Client: The target is a Cse3 family CRISPR-associated protein from Paracoccaceae: MRDYILRVPADMDLSQRTPLKNAVAALFGDRYEAGRPRYLFSPDPLVMDGPWVRVRACIGAAPEVARGFVAEAATPMLDAGRKIEAAAWVAMKARVFRKESDLKDRVLAGLARYRDVFAPAVDLADYSVDPDIGIARMERGRERFGRAYGRISFSGTITNEPVLMALLTAGIGAAKAYGFGLVSIMNREDDLD

The starting minibinder is: GRPTQAEIELALSLHPSVKKVKLKERDGETQALVISKDGYAVWMTPKQFRQLIRIGKAQKAAF

The two are predicted to dock like this:
């Protein structure tokens, strides 16, 4: 598993996910090979000034270094007992075609349940859901649709590295093909001195 | 050649989200480990680090 940080155009509208998907594919190729996803990607919740995107290359995916800014992220240590902080942009499964009065409450409740997804792998100290949700727009063939999304964050101590690795490589939630579900991790005890 | 202290200070001034930059040996060269205030560390070759500086200059000049 290797993470890369890349820059997309500063004027890219990240609520429109097809341009973002295409920009990543231009550097890393098609997301699928023989029915298996080659990478996850997401706007990086840990921003270095501007629209930075994290790509997690799971199956030999590698960027073309000659195109744009691409840098390799430091690999976190995932041994059991290590303390971590994590965040992710997570999309809801249900499509959104118009605003609904209870949408925010349903999204926040759904995102709160992802705590249970990480509990088998992480002894959670904190888990929170950002109350500011969004609606991302997507195209699949001739179909246009939206998905509500939000940001989760948590900290804790790793208890099961194989389970955590599976979650990191598979991603969580819906619309992974449109840049959701990548869990970004930082070691608390290892500041890389 | 390797990133200089002046280049590191310039990068910190151009990119407020960068907490610190450490120079470390990686893959047979001195690389910059760029550490964000809210995030991860990112490896940059000297070429990539200077590209980060150029991006910051271009952003500042545009505004």
């Amino acid at each position: 598993m290797r993470d890369y940080i890349l820059r997309v155009p500063a004027d890219m509208d990240l609520s429109q996910r097809t341009p973002l998907k295409n920009a990543v594919a231009a550097l890393f190729g098609d997301r699928y090979e023989a029915g298996r996803p080659r990478y996850l990607f997401s706007p990086d919740p840990l921003v270095m000034d501007g629209p930075w995107v994290r790509v997690r290359a799971c199956i030999g995916a590698a960027p073309e270094v000659a195109r744009g800014f691409v840098a390799e992220a430091a690999t976190p240590m995932l041994d059991a007992g290590r303390k971590i902080e994590a965040a992710a942009w997570v999309a809801m499964k249900a499509r959104v075609f118009r605003k609904e009065s209870d949408l925010k409450d349903r999204v926040l409740a759904g995102l709160a349940r992802y705590r249970d997804v990480f509990a088998p792998a992480v002894d959670l100290a904190d888990y929170s859901v950002d109350p500011d949700i969004g609606i991302a727009r997507m195209e699949r063939g001739r179909e246009r649709f939206g998905r509500a999304y939000g940001r989760i964050s948590f900290s804790g101590t790793i208890t099961n590295e194989p389970v955590l690795m599976a979650l990191l490589t598979a991603g969580i939630g819906a619309a992974k093909a449109y840049g959701f579900g990548l869990v970004s991790i930082m070691n608390r005890e290892d500041d890389l001195d | 050649g390797r990133p200089t202290q002046a280049e590191i200070e310039l990068a910190l001034s151009l990119h407020p989200s960068v907490k610190k930059v450490k120079l470390k040996e990686r893959d047979g060269e001195t690389q910059a480990l760029v550490i964000s205030k809210d995030g991860y560390a990112v490896w940059m070759t000297p070429k990539q680090f200077r590209q980060l500086i150029r991006i910051g200059k271009a952003q500042k000049a545009a505004f």

Consultant: All structures and effects here are computed predictions, not measurements, and real binding may differ.

Client: Summarise the binding consequence of P16D with K22R.

Consultant: Predicted binding is essentially unaltered, so the start remains the baseline. Binder loop position 16 only grazes target Asp49 as either residue. In the binder's first strand, Arg22 keeps lysine's salt bridge to target Asp193 and adds one to Glu189, without evident benefit.

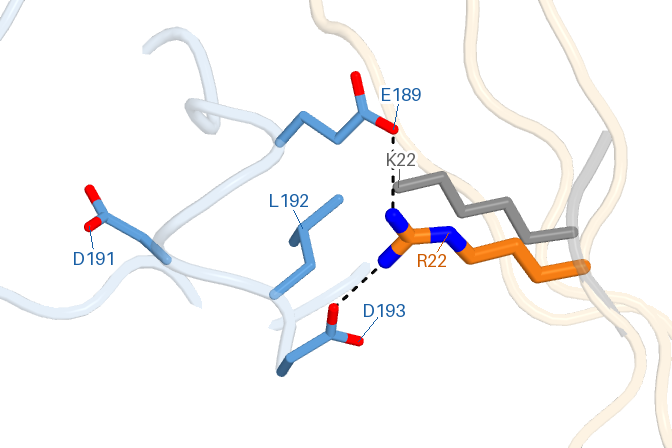
K22R near target Glu189 and Asp193, with the old side chain gray, the new one orange and target residues blue. Here and below, any dashes link polar atoms that lie close in one sampled model; the description keeps to bonds found in a majority of the models.

Client: Is I35Y expected to keep, gain or lose binding?

Consultant: Likely to keep it. The binder's second-strand Ile35 has no stable contact, and tyrosine merely brushes target Asp190 and Leu192, probably burying too little surface to matter. The baseline stands.

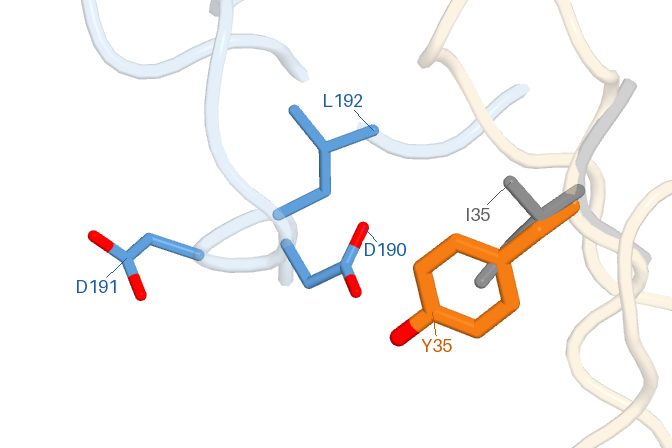
I35Y beside target Asp190, Asp191 and Leu192.

Client: Should S17M be considered a gain-of-binding mutant?

Consultant: No, it is predicted to be neutral and is not adopted. Binder loop residue Ser17 hydrogen-bonds to target Asp49 through backbone and side chain. Methionine rests against Asp49 instead, which may offset losing those bonds.

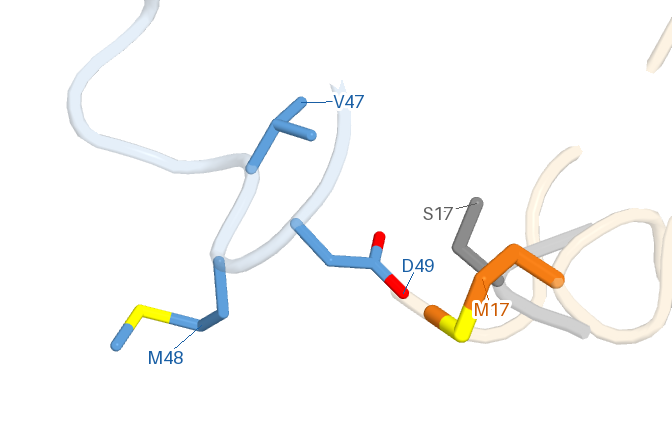
S17M beside target Val47, Met48 and Asp49.

Client: What do P16Y and G39D together do to binding?

Consultant: They reduce predicted binding and are dropped. The binder's Pro16 lightly meets target Asp49, and its third-strand Gly39 skims target Leu46 and Met186. The mutant cannot be placed reliably. A carboxylate beside those hydrophobic residues could be costly, but neither substitution is isolated.

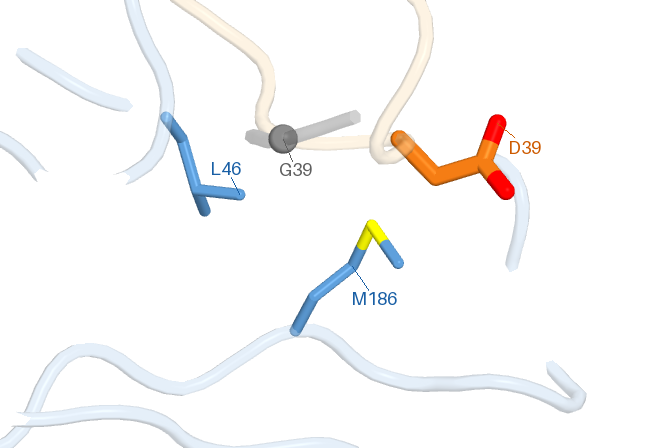
G39D laid onto the baseline pose, near target Leu46 and Met186.

Client: Would R26M keep, gain or lose binding?

Consultant: It is likely to lose binding, so the binder retains Arg26. This first-strand residue forms a salt bridge with target Glu72. The mutant's arrangement is uncertain, but uncharged methionine cannot supply that pairing, a plausible reason for the loss.

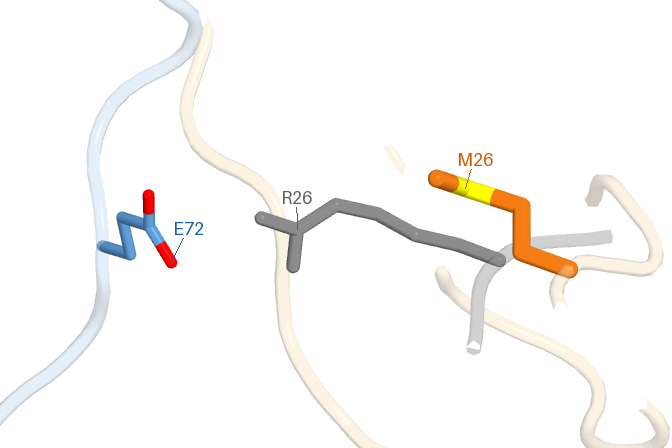
R26M laid onto the baseline pose, near target Glu72.

Client: Does K24G with V42K count as a gain?

Consultant: No, the pair is expected to lose binding and is set aside. The binder's first-strand Lys24 hydrogen-bonds to the backbone of target Leu192, while its third-strand Val42 sits against target Ile5 and Ala71. No dependable pose emerges. Burying a charge, losing the hydrogen bond or loosening a strand with glycine could each contribute.

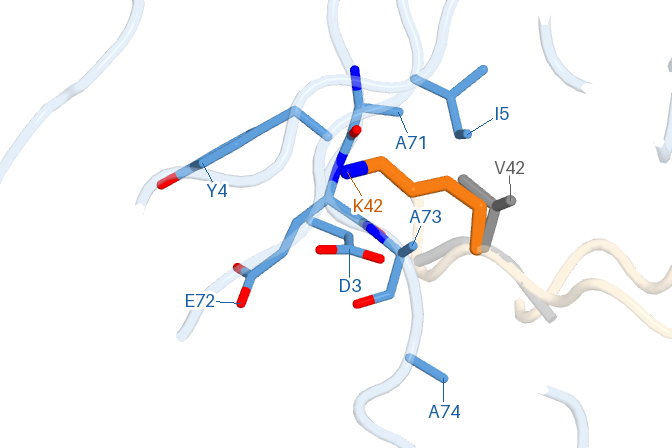
V42K laid onto the baseline pose, near target Ile5 and Ala71.

Client: Summarise the consequence of W43S.

Consultant: Reduced binding is predicted, so the baseline holds. The binder's third-strand Trp43 pairs backbone to backbone with target Glu72 and covers Ala74. Where the mutant sits is unclear. Serine has the same backbone groups, so the large ring probably matters for packing or for steadying the strand.

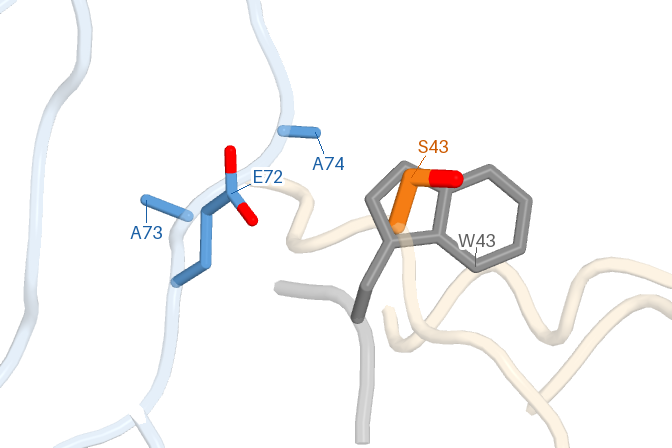
W43S beside target Glu72, Ala73 and Ala74.

Client: Is K22Y expected to keep, gain or lose binding?

Consultant: Likely to keep it, leaving the baseline unchanged. Binder position 22 trades its salt bridge with target Asp193 for a hydrogen bond to Glu189. Lysine, arginine and tyrosine fare alike, suggesting that positive charge is optional here.

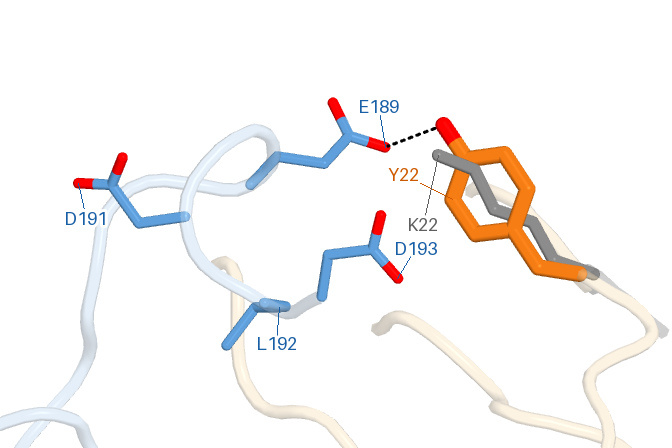
K22Y near target Glu189 and Asp193.

Client: Is H15N with S17Y a gain-of-binding mutant?

Consultant: No, it loses predicted binding and is not kept. In the binder's loop, His15 grazes target Asp49 and Ser17 hydrogen-bonds to it, but the mutant's contacts are unresolved. A rigid ring at 17 may fit less easily than flexible methionine, though H15N could share responsibility.

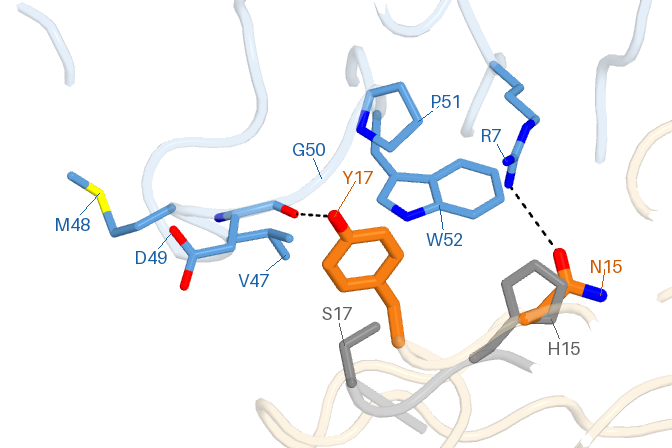
H15N and S17Y near target Met48, Asp49 and Trp52.

Client: What is the binding consequence of K24Y with Y40M?

Consultant: Predicted binding is about the same, and neither is adopted. In the baseline, binder Lys24 bonds to target Leu192, while third-strand Tyr40 lies against target Leu46, Arg54, Ser184 and Met186 and hydrogen-bonds to Ser184. The mutant has no trustworthy pose, so contacts cannot explain this tolerance.

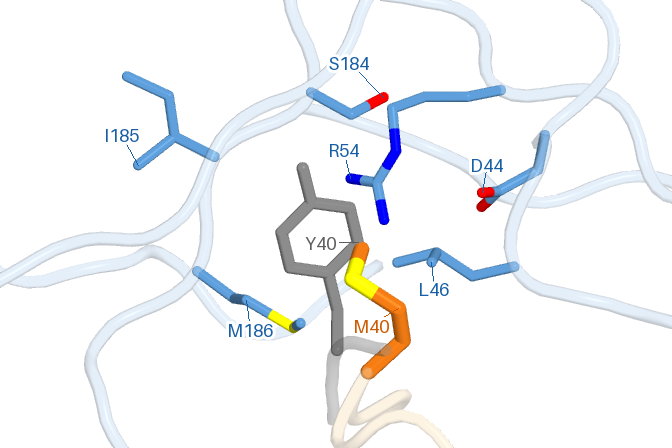
Y40M among target Leu46, Arg54, Ser184 and Met186.

Client: Would S17F keep, gain or lose binding?

Consultant: It is likely to lose binding, so the binder keeps Ser17. Phenylalanine removes the hydroxyl that bonds to target Asp49, and its own placement is uncertain. Since methionine also lacks that hydroxyl yet is tolerated, aromatic bulk seems the likelier problem, consistent with the tyrosine mutant.

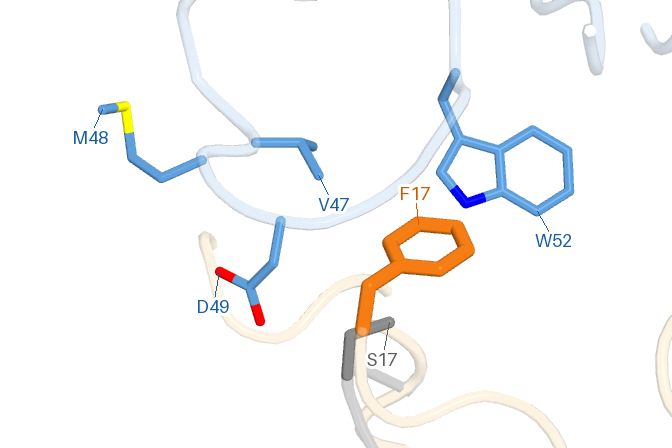
S17F near target Met48, Asp49 and Trp52.

Client: Should D27R be considered a gain-of-binding mutant?

Consultant: Yes, the predicted gain is large, and it becomes the baseline. Binder loop residue Asp27 has no lasting contact, whereas arginine forms a salt bridge with target Glu72. Replacing a negative charge with a positive one near this glutamate apparently outweighs approaching the target's positive Arg2. Elsewhere, binder Ala41 gains a backbone hydrogen bond to target Asn187, and binder Leu52 meets target Met48.

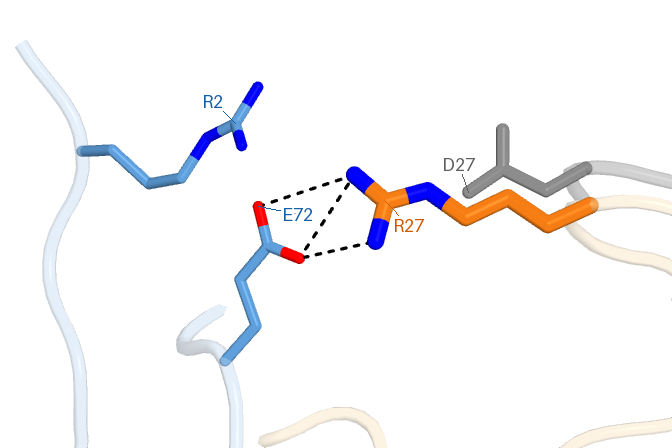
D27R with target Arg2 and Glu72.

Client: Summarise the effect of L52F with Q59D.

Consultant: Enhanced binding is predicted, and both join the baseline. In the binder's second helix, Leu52 touches target Met48, whereas Phe52 nestles against target Trp52 and Phe69. Binder position 59 exchanges a hydrogen bond to the backbone of target Asp49 for a salt bridge with Arg7. Aromatic packing and charge pairing both look helpful, but their shares cannot be separated.

Binder Asp38 and Tyr40 also pick up target Val47, and binder Gln51 bonds to the backbone of target Gly68, while Tyr40 leaves target Ser184, Ile185 and Met186.

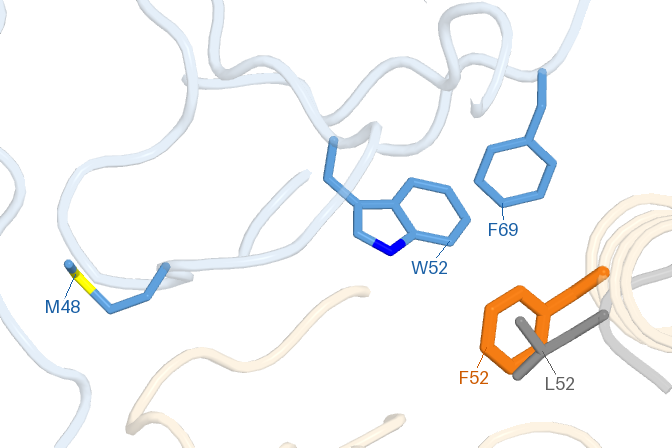
L52F with target Met48, Trp52 and Phe69.

Client: Is Y40V with F63Q expected to keep, gain or lose binding?

Consultant: Likely to gain binding, and both are carried forward. Binder position 40 shifts from target Val47 to Leu46, while binder loop position 63 makes no persistent contact either way. Compact, strand-favoring valine may suit this hydrophobic spot, but an indirect contribution from F63Q remains possible.

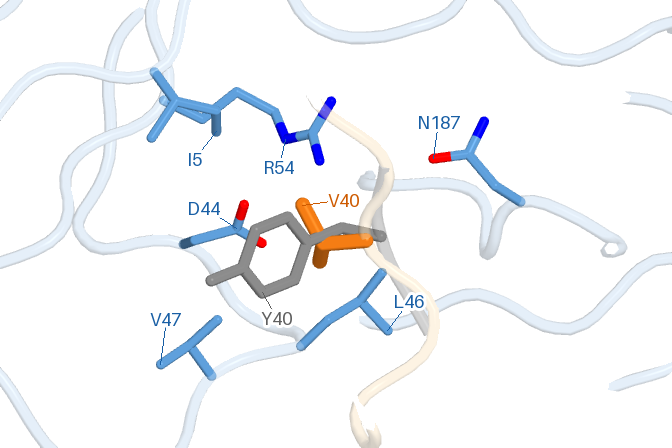
Y40V near target Leu46, Val47 and Arg54.

Client: Does A41T count as a gain?

Consultant: No, the modelled effect is neutral, so Ala41 stays in the binder's third strand. Threonine preserves the backbone hydrogen bonds to target Ala74 and Asn187 and the packing against Asn187 and Leu192, adding only some packing with Ala74. The backbone probably does much of the work.

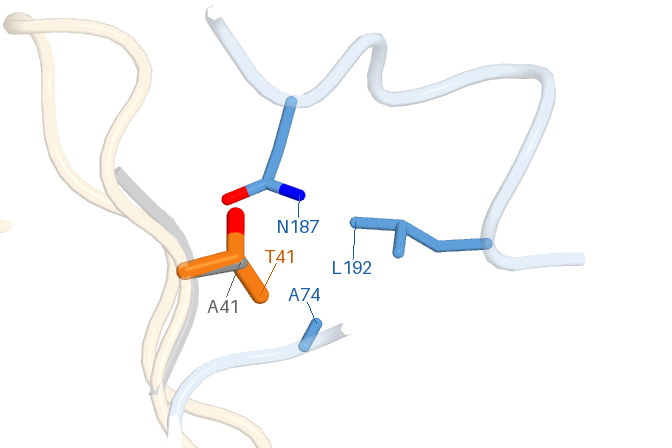
A41T with target Ala74, Asn187 and Leu192.

Client: What is the binding consequence of Q48L?

Consultant: Predicted binding is largely unaltered, and the baseline stands. The binder's second-helix Gln48 hydrogen-bonds to the backbone of target Val70 and touches Ala71. Leucine gives up the bond but contacts both Phe69 and Ala71, perhaps an even exchange.

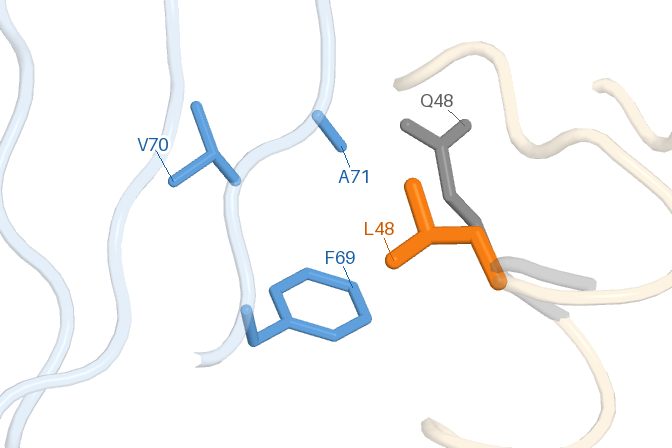
Q48L with target Phe69, Val70 and Ala71.

Client: Which design is best overall?

Consultant: The one carrying D27R, Y40V, L52F, Q59D and F63Q, with a confidently modelled interface and far better predicted binding than the start: GRPTQAEIELALSLHPSVKKVKLKERRGETQALVISKDGVAVWMTPKQFRQFIRIGKADKAAQ

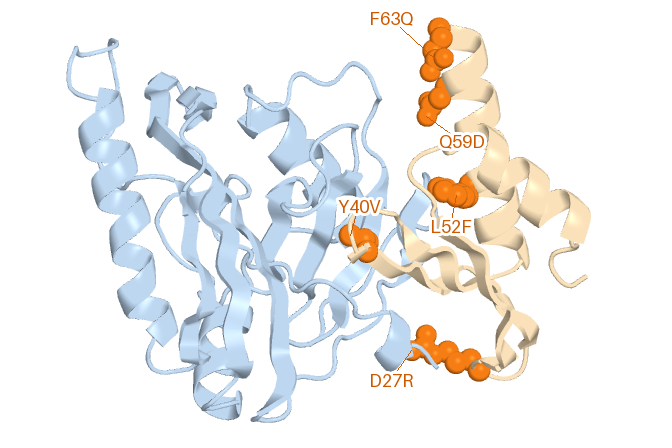
The final complex, with the target pale blue, the binder pale orange and side chains that differ from the start as orange spheres.

Client: What does this target want from a binder?

Consultant: The predictions favor a binder strand whose positions 41 and 43 pair with the backbone of target Ala74 and Glu72, with a small residue at 41 and tryptophan at 43. Alongside, binder valines at 40 and 42 meet target Leu46, Ile5 and Ala71. The clearest charge preference is for arginines at binder positions 26 and 27, facing target Glu72.

They also favor hydrophobic cover for target Phe69 from binder Met44, Phe52 and Ile55, and binder Asp59 opposite target Arg7, although Phe52 and Asp59 are supported only jointly. Lysines in the binder's first strand complement target Glu189 and Asp193, with latitude at position 22.

The predictions argue against aromatic rings at binder position 17, removing the charge at 26 or shrinking 43 to serine. More tentatively, since the evidence comes from double mutants, they disfavor charges at 39 and 42, where the target offers hydrophobic surface.